Side-chain changes in an antibody Fv against an actinomycete LuxR-type helix-turn-helix protein

The starting design is an antibody Fv that sits on its target mainly through the heavy-chain loops, with a smaller contribution from the light chain. The target is an HTH luxR-type domain-containing protein from Actinomycetes, possibly just one domain of it. All structures here are computed, as is every reported gain or loss in binding, and nothing has been measured.

Target sequence: MPGLTPRESEVLGLLAEGASNAGIAAALVISERTVDAHLRSVFTKLDLRPDGAGNRRVQAARIWLSTGR

Starting design: VH: EVQLVESGGGLVQPGGSLRLSCAASGFTFSNYSMNWVRQAPGKGLEWVANIFTNPTTTYYVDSVRGRFTISRDNAKNSLYLQMNSLRAEDTAVYYCARVYVNYNDDTGFAFDYWGQGTLVTVSS VL: DIQMTQSPSTLSASVGDRVTITCRASQSISDYLAWYQQKPRKAPKLLIYKASNLLSGVPSRFSGSGSGTEFTLTISSLQPDDFATYYCQQSDNWPLTFGGGTKVEIK

Predicted starting complex, target first:
């Protein structure tokens, strides 16, 4: 997963398992604000546009699962 | 009183195997990503492997990929490193390390607690 | 892989001296840098995370600065407890990598 930080990789892995932002925050014991910041960075790094090209969460999960880690 | 205690180190011949364990206490183990970091005698620190809170997601330094397996058992508060096909260059003190978390801030992937290490010596 | 280069390798100093250690990354790591202190035969101890954030319980004489490719750890007035080896570590990308270390010795 080129360009993702270890934290971003951690957050994306949980998203790919179907966790909500609140679920990710609870699992990692961090605020939802911090989760949101990581996800925005992930979407930018994966070149996923908001609201224009479909559900960014689904697309990010697909990329994660297809690359393996 | 966070504690991490490594065990399982020892002397082994090249090509051999060892399994390292790290017993965790004083914190909710399942909430933390865990790592192995090694230090060859007289040398610097080298990151070896990471396992996220999801135990199926793992990362390795290239020199150990395919030979070492990091795993965890959250019910036993334990982290493991299975080391196969050991080489002389794997000789090091192996530390168990916890990734620091701050609720309100991105802390990166820094390691706030370390065990005291277990020595692995790979020698003919 | 991101190469982390520390300088100097060894530094001789006296109690009370201001000490500065430099860490340089082979590519930008933003502020994803940590500093550790390690004494002989002991595990490393985290001092600073995200370049400049002092971990709770670490003396205020330690400070960190920098972003991008160049980072410094400063000890404003060296104390006897500070003679140790210091390592930087980046966490901007996999694999995680450490600098080669800086040994701070008594003059």
């Amino acid at each position: 997963m080129p360009g993702l930080t270890p934290r971003e990789s951690e957050v994306l892995g949980l998203l790919a398992e179907g966790a909500s932002n609140a679920g990710i925050a609870a699992a990692l014991v961090i605020s939802e604000r911090t989760v949101d910041a990581h996800l925005r960075s992930v979407f930018t790094k994966l070149d996923l546009r908001p609201d224009g090209a479909g559900n960014r969460r689904v697309q990010a999960a697909r990329i994660w699962l297809s690359t393996g880690r | 009183e966070v504690q991490l205690v490594e065990s399982g180190g020892g002397l082994v011949q090249p090509g051999g195997s060892l399994r390292l364990s790290c017993a965790a206490s004083g914190f909710t183990f399942s909430n933390y990503s865990m790592n192995w970091v090694r230090q060859a005698p007289g040398k610097g620190l080298e990151w070896v492997a990471n396992i996220f809170t999801n135990p199926t997601t793992t990362y390795y330094v290239d020199s150990v990929r395919g030979r070492f397996t990091i795993s965890r058992d959250n019910a036993k508060n334990s982290l493991y490193l299975q080391m196969n096909s050991l080489r002389a260059e794997d000789t090091a003190v192996y530390y168990c390390a916890r990734v620091y978390v701050n609720y309100n801030d991105d802390t990166g992937f820094a390691f706030d607690y370390w065990g005291q290490g277990t020595l692995v010596t790979v020698s003919s | 892989d991101i190469q982390m280069t520390q300088s100097p390798s060894t530094l001789s100093a006296s109690v009370g001296d201001r000490v500065t250690i430099t860490c340089r990354a082979s590519q930008s790591i933003s502020d994803y840098l940590a500093w550790y202190q390690q004494k002989p035969r002991k595990a490393p101890k985290l001092l600073i995370y995200k370049a400049s954030n002092l971990l709770s319980g670490v003396p205020s004489r330690f400070s960190g600065s920098g972003s991008g490719t160049e980072f410094t750890l400063t000890i404003s007035s060296l104390q006897p407890d500070d003679f140790a080896t210091y390592y930087c570590q980046q966490s901007d990308n996999w694999p995680l990598t450490f600098g080669g270390g800086t040994k701070v010795e008594i003059k």

Numbering runs sequentially along each chain, and binder residues are marked heavy or light. The center of the site is the target helix carrying P6, R7, S9 and E10. It is surrounded by light W94 and heavy F52 and F109, while heavy S33 hydrogen-bonds to target E10. Heavy N31 and Y103 meet the target loop from V29 to S31, and CDR-H2 extends to target E17, W64 and R69. Each step is compared with the parent sequence, meaning the best design so far.

The first step is light W94->F in CDR-L3, where the tryptophan packs on target P6 and hydrogen-bonds to target S9. With this change, the complex is predicted to be more stable. Phenylalanine keeps the proline contact and gives up the bond. Elsewhere, heavy F52 gains contact with target P6 and heavy T53 forms a backbone hydrogen bond with target E10, while heavy N54 loses its packing on target E17 and heavy Y100 its bond to target R7. Aromatic rings pack well against proline, and the smaller ring may let neighboring loops settle around it. The change is carried forward.

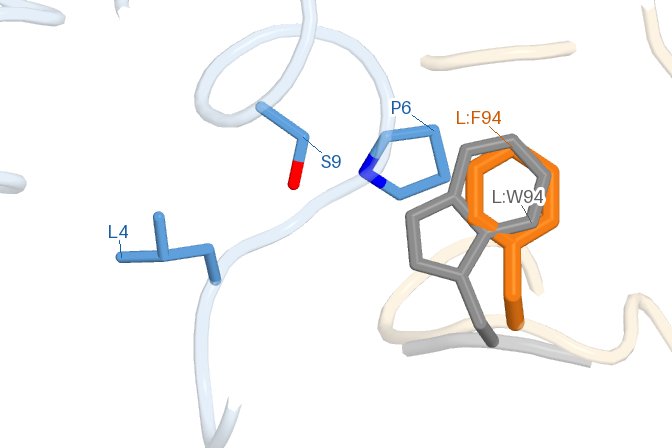
Light W94->F beside target L4, P6 and S9, with the old side chain gray, the new one orange and target residues blue. Throughout, dashed lines are the polar contacts of just the one model drawn; only those that persist from model to model count as bonds in the text.

Next comes light F94->A, replacing the ring that lies on target P6. When introduced into this binder, the change severely impairs predicted binding. No reliable pose emerges, so its contacts are unknown. A methyl group is probably too small to cover the proline, and light F94 stays.

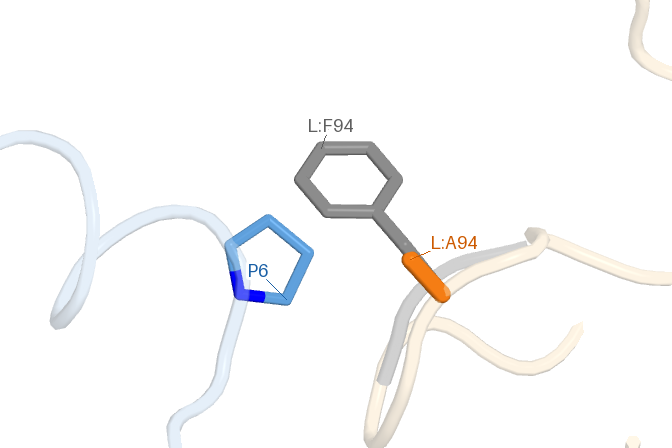
Light F94->A near target P6, with the variant laid onto the parent's pose.

Light F94->Y adds a hydroxyl to that same ring against target P6. Benchmarked against the parent sequence, the variant ranks far lower for predicted binding and is dropped. Tyrosine still packs on the proline, although heavy F52 no longer does. This small difference hardly explains so large a loss. Since tryptophan is workable here, bulk alone is an unlikely cause, and the trouble may be a polar group at the very tip of the ring.

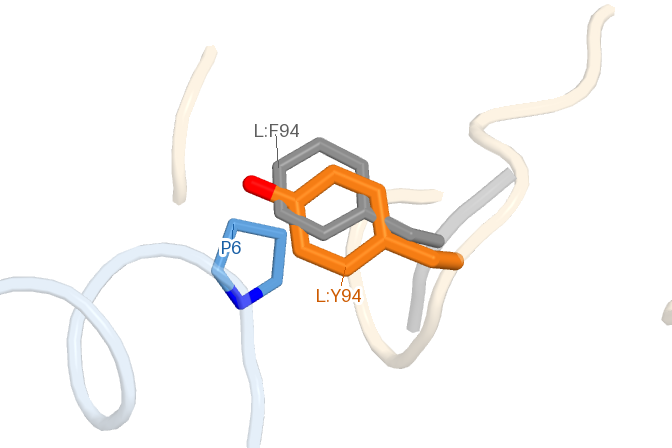
Light F94->Y beside target P6.

The following step combines heavy T53->K, heavy T56->H and light D92->F. In CDR-H2, heavy T53 has a backbone hydrogen bond with target E10 and packs on target L28, while heavy T56 grazes target E17 and R69. Light D92, in CDR-L3, only brushes target L4, T5 and P6. Of the two designs, the better predicted binder is the parent sequence, by a wide margin. The variant cannot be placed with confidence. All three side chains grow, so crowding is plausible, but no single change can be blamed and none is kept.

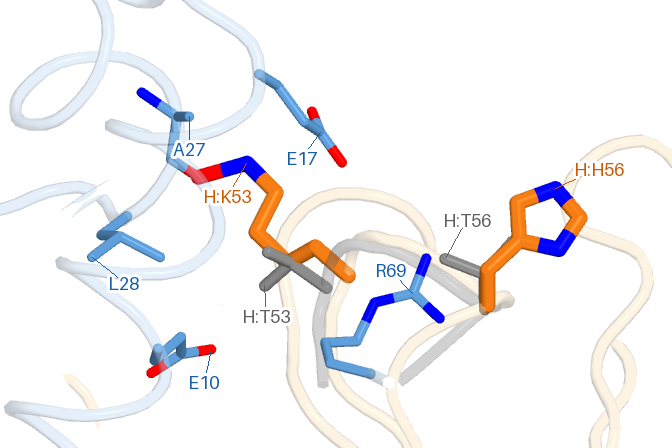
Heavy T53->K and T56->H with target E10, E17, A27, L28 and R69.

Heavy F52->Q replaces the CDR-H2 ring that packs on target P6, S9 and E10. Here the change sharply lowers predicted binding, and the variant has no dependable pose. A flexible, polar amide is probably a poor substitute for a flat, nonpolar face against this helix. The parent sequence stands.

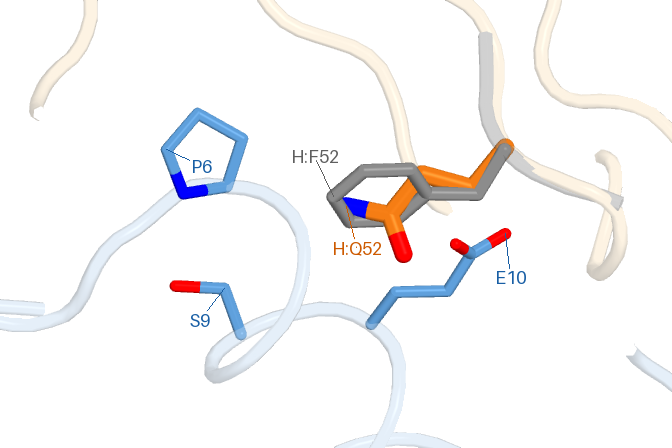
Heavy F52->Q near target P6, S9 and E10, with the variant laid onto the parent's pose.

Heavy N31->F, T58->I and F109->H are then made together. Heavy N31 in CDR-H1 packs on target V29, heavy T58 in CDR-H2 has no consistent target contact, and heavy F109 in CDR-H3 packs on target P6 and R7. The variant is expected to be much less able to bind the target, and it is set aside. Its placement is too uncertain to read. A smaller, more polar ring at heavy 109 or added bulk at heavy 31 could be responsible, but the effects cannot be separated.

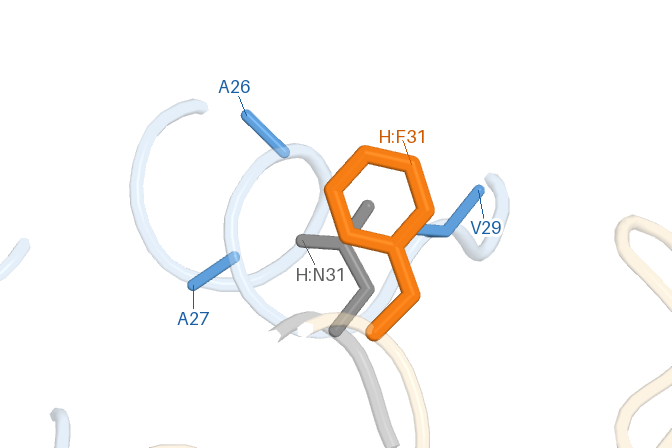
Heavy N31->F near target A26, A27 and V29.

Heavy F52->Y puts a hydroxyl on the ring contacting target P6, S9 and E10. Assuming the binder acquires it, the modelled complex is far less stable. Tyrosine hydrogen-bonds to the backbone of target P6 and still packs on target E10, but the packing on P6 and S9 goes. Heavy V101 picks up contact with target V29. The new bond may not repay the cost of taking a hydroxyl out of water and fitting it against the helix. Heavy F52 remains.

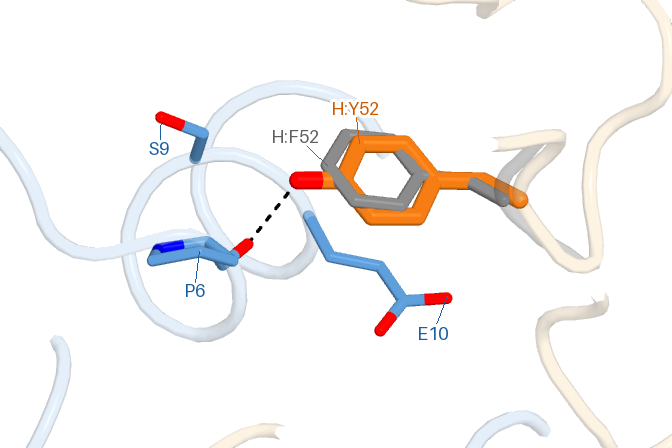
Heavy F52->Y beside target P6, S9 and E10.

In CDR-H3, heavy Y103->Q replaces a residue that packs along target V29, I30 and S31 and shares a main-chain hydrogen bond with that serine. Introducing the change impairs predicted binding, so it is not kept. The hydrogen bond survives, but the packing disappears. This suggests that the largely hydrophobic target loop needs a broad side chain over it in addition to the backbone pairing.

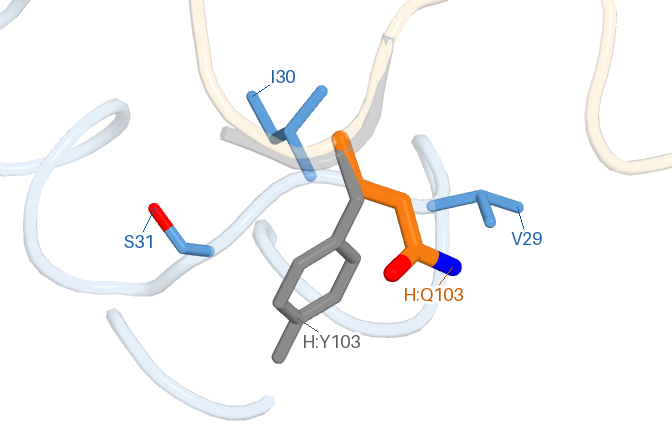
Heavy Y103->Q beside target V29, I30 and S31.

The next step joins heavy N54->T, Y103->F and F109->Y. Beforehand, heavy N54 hydrogen-bonds to target E17, heavy Y103 covers target V29 to S31, and heavy F109 packs on target P6 and R7. Set against the parent sequence, this variant ranks higher for predicted binding. Heavy T54 loses the bond and only skims target L14 and E17, and heavy F52 loses contact with target P6. Heavy F103 retains both the packing and the main-chain bond, which need no hydroxyl. Heavy Y109 keeps its packing and adds a hydrogen bond to target E10, whose carboxylate is a good acceptor. That bond may help, though this step alone cannot assign credit. All three changes enter the parent sequence.

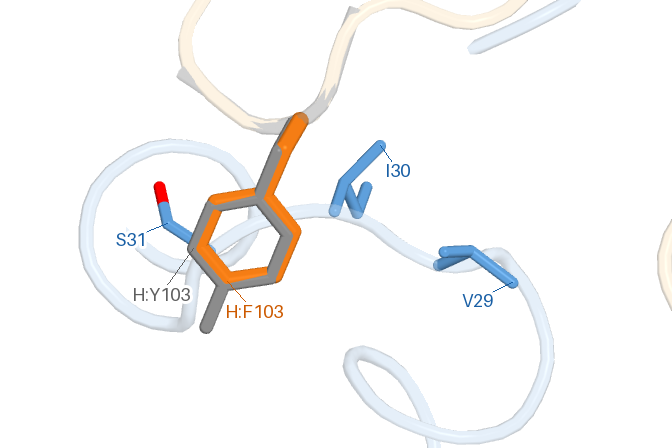
Heavy Y103->F beside target V29, I30 and S31.

Heavy Y109->R exchanges the ring that packs on target P6 and R7 and bonds to target E10. Between parent and variant, the predictions strongly favor the parent, which is retained. No trustworthy pose is found. Arginine could in principle pair with the glutamate, but it lacks an aromatic face for the proline and would bring positive charge close to target R7.

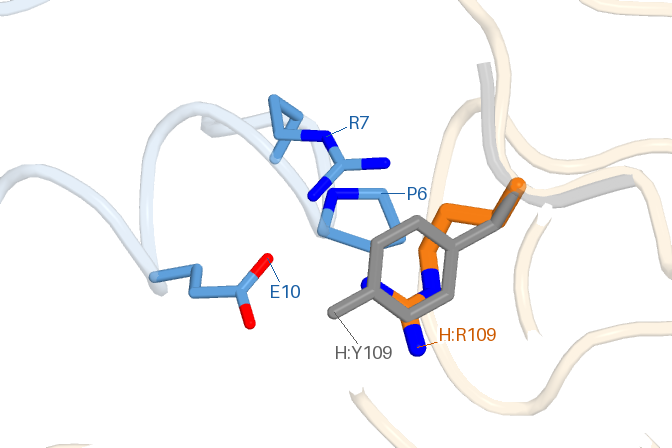
Heavy Y109->R near target P6, R7 and E10, with the variant laid onto the parent's pose.

Heavy F52->Y is tried on the current parent sequence, where the phenylalanine packs on target S9 and E10. Here it lowers predicted binding steeply and is again dropped. Tyrosine keeps both contacts this time and also bonds to the backbone of target P6, so the contacts do not account for the loss. The same result in two backgrounds suggests that the hydroxyl itself is poorly accommodated.

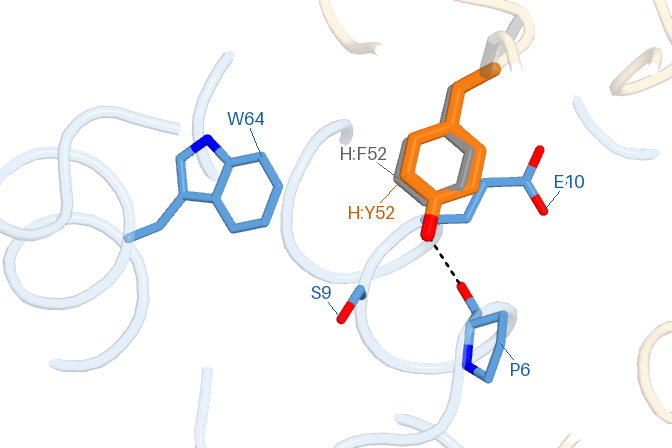
Heavy F52->Y with target P6, S9, E10 and W64.

Heavy Y109->F restores the original residue, in place of the tyrosine that touches target P6 and R7 and bonds to target E10. This is predicted to leave the binder less able to bind the target. The packing persists and only the hydrogen bond goes. Because the hydroxyl is now tested alone, its bond to the glutamate probably contributed to the earlier three-change gain. Heavy Y109 stays.

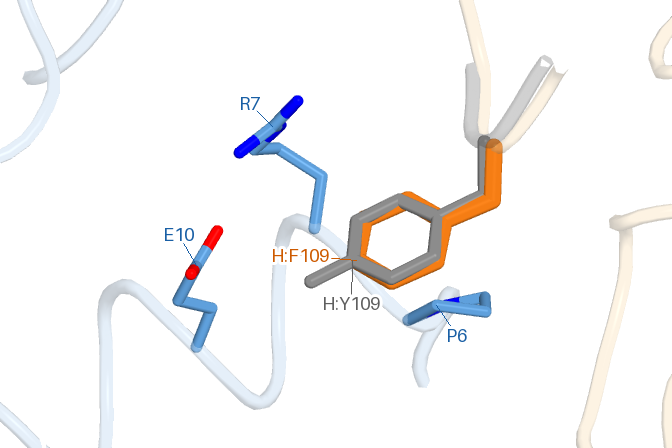
Heavy Y109->F beside target P6, R7 and E10.

Heavy V99->G removes a side chain at the base of CDR-H3 that makes only glancing contact with target R7. If the binder takes this change, the complex is expected to be much less stable. The variant lacks a convincing pose, and so slight a contact does not explain why. The valine may support the shape of the loop, which glycine would loosen. It is retained.

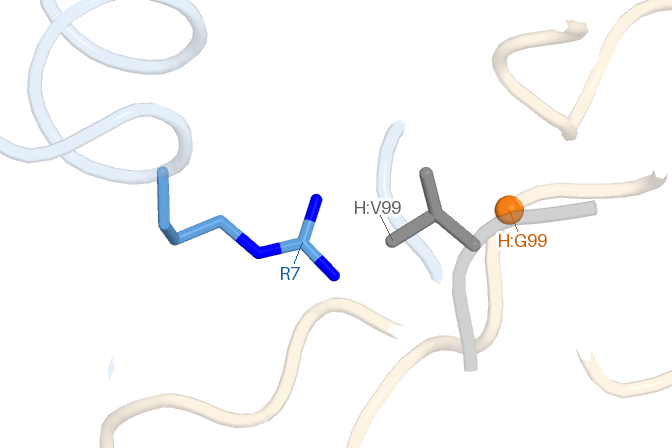
Heavy V99->G near target R7.

Heavy P55->G alters a CDR-H2 residue with no lasting target contact. In this binder, the change improves predicted binding. Glycine makes no steady contact either, so any benefit is presumably indirect. Releasing proline's backbone constraint may let the loop turn more comfortably and position its neighbors. The change is carried forward.

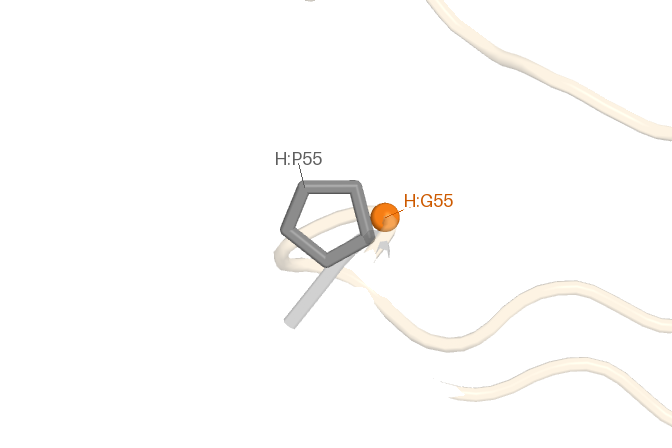
Heavy P55->G, with no target residue close enough to be drawn.

Heavy T57->H replaces a CDR-H2 threonine that packs on target W64. Compared with the parent sequence, the variant ranks lower for predicted binding and is not adopted. Histidine keeps that contact and also reaches target R69, so lost packing is not the explanation. The larger ring may sit less comfortably between the tryptophan and the arginine.

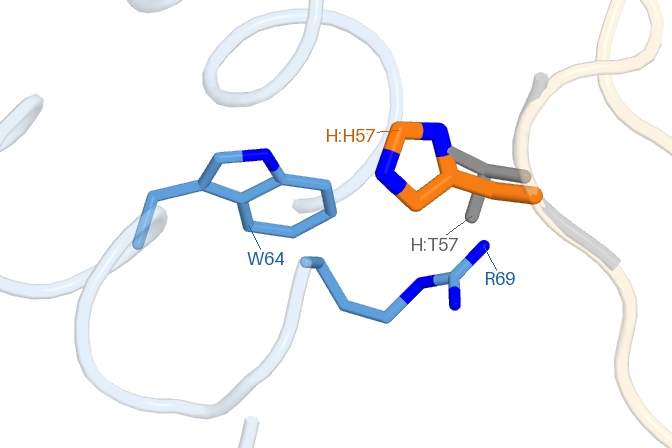
Heavy T57->H beside target W64 and R69.

The best design overall carries light W94->F and heavy N54->T, P55->G, Y103->F and F109->Y. Its predicted binding is far better than that of the starting design, and its modelled interface is moderately confident.

Final design: VH: EVQLVESGGGLVQPGGSLRLSCAASGFTFSNYSMNWVRQAPGKGLEWVANIFTTGTTTYYVDSVRGRFTISRDNAKNSLYLQMNSLRAEDTAVYYCARVYVNFNDDTGYAFDYWGQGTLVTVSS VL: DIQMTQSPSTLSASVGDRVTITCRASQSISDYLAWYQQKPRKAPKLLIYKASNLLSGVPSRFSGSGSGTEFTLTISSLQPDDFATYYCQQSDNFPLTFGGGTKVEIK

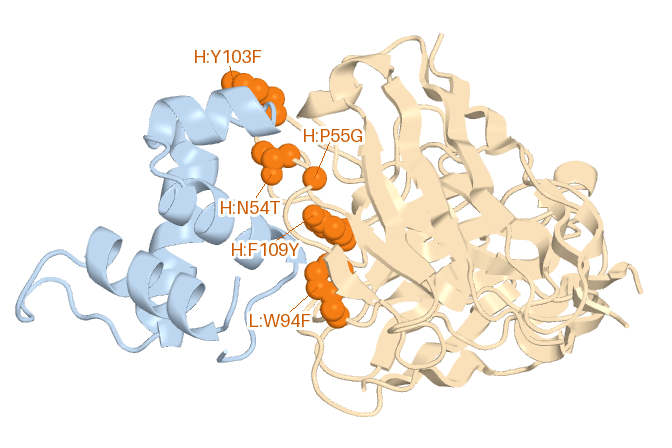
The whole final complex, with the target pale blue, the binder pale orange and side chains that differ from the start as orange spheres.

For this target, the predictions favor three aromatic rings around the helix from P6 to E10: phenylalanine at light 94 on the proline, phenylalanine at heavy 52 on target S9 and E10, and tyrosine at heavy 109, covering target P6 and R7 while bonding to E10. They also favor a ring at heavy 103 over target V29 to S31, valine at heavy 99, glycine at heavy 55, and threonine over histidine at heavy 57. In the final model, further hydrogen bonds join heavy S33, T56 and Y100 to target E10, E17 and R7, respectively. Heavy N31 and V101 pack on target V29, heavy D106 on target H38, and light Y32 on target T5, though none of these supporting positions is tested alone.

The predictions argue against tyrosine at light 94 or heavy 52, against trading the interface rings for alanine, glutamine or arginine, and against glycine at heavy 99. An added hydroxyl is favored only at heavy 109, where it meets a carboxylate without disturbing the packing.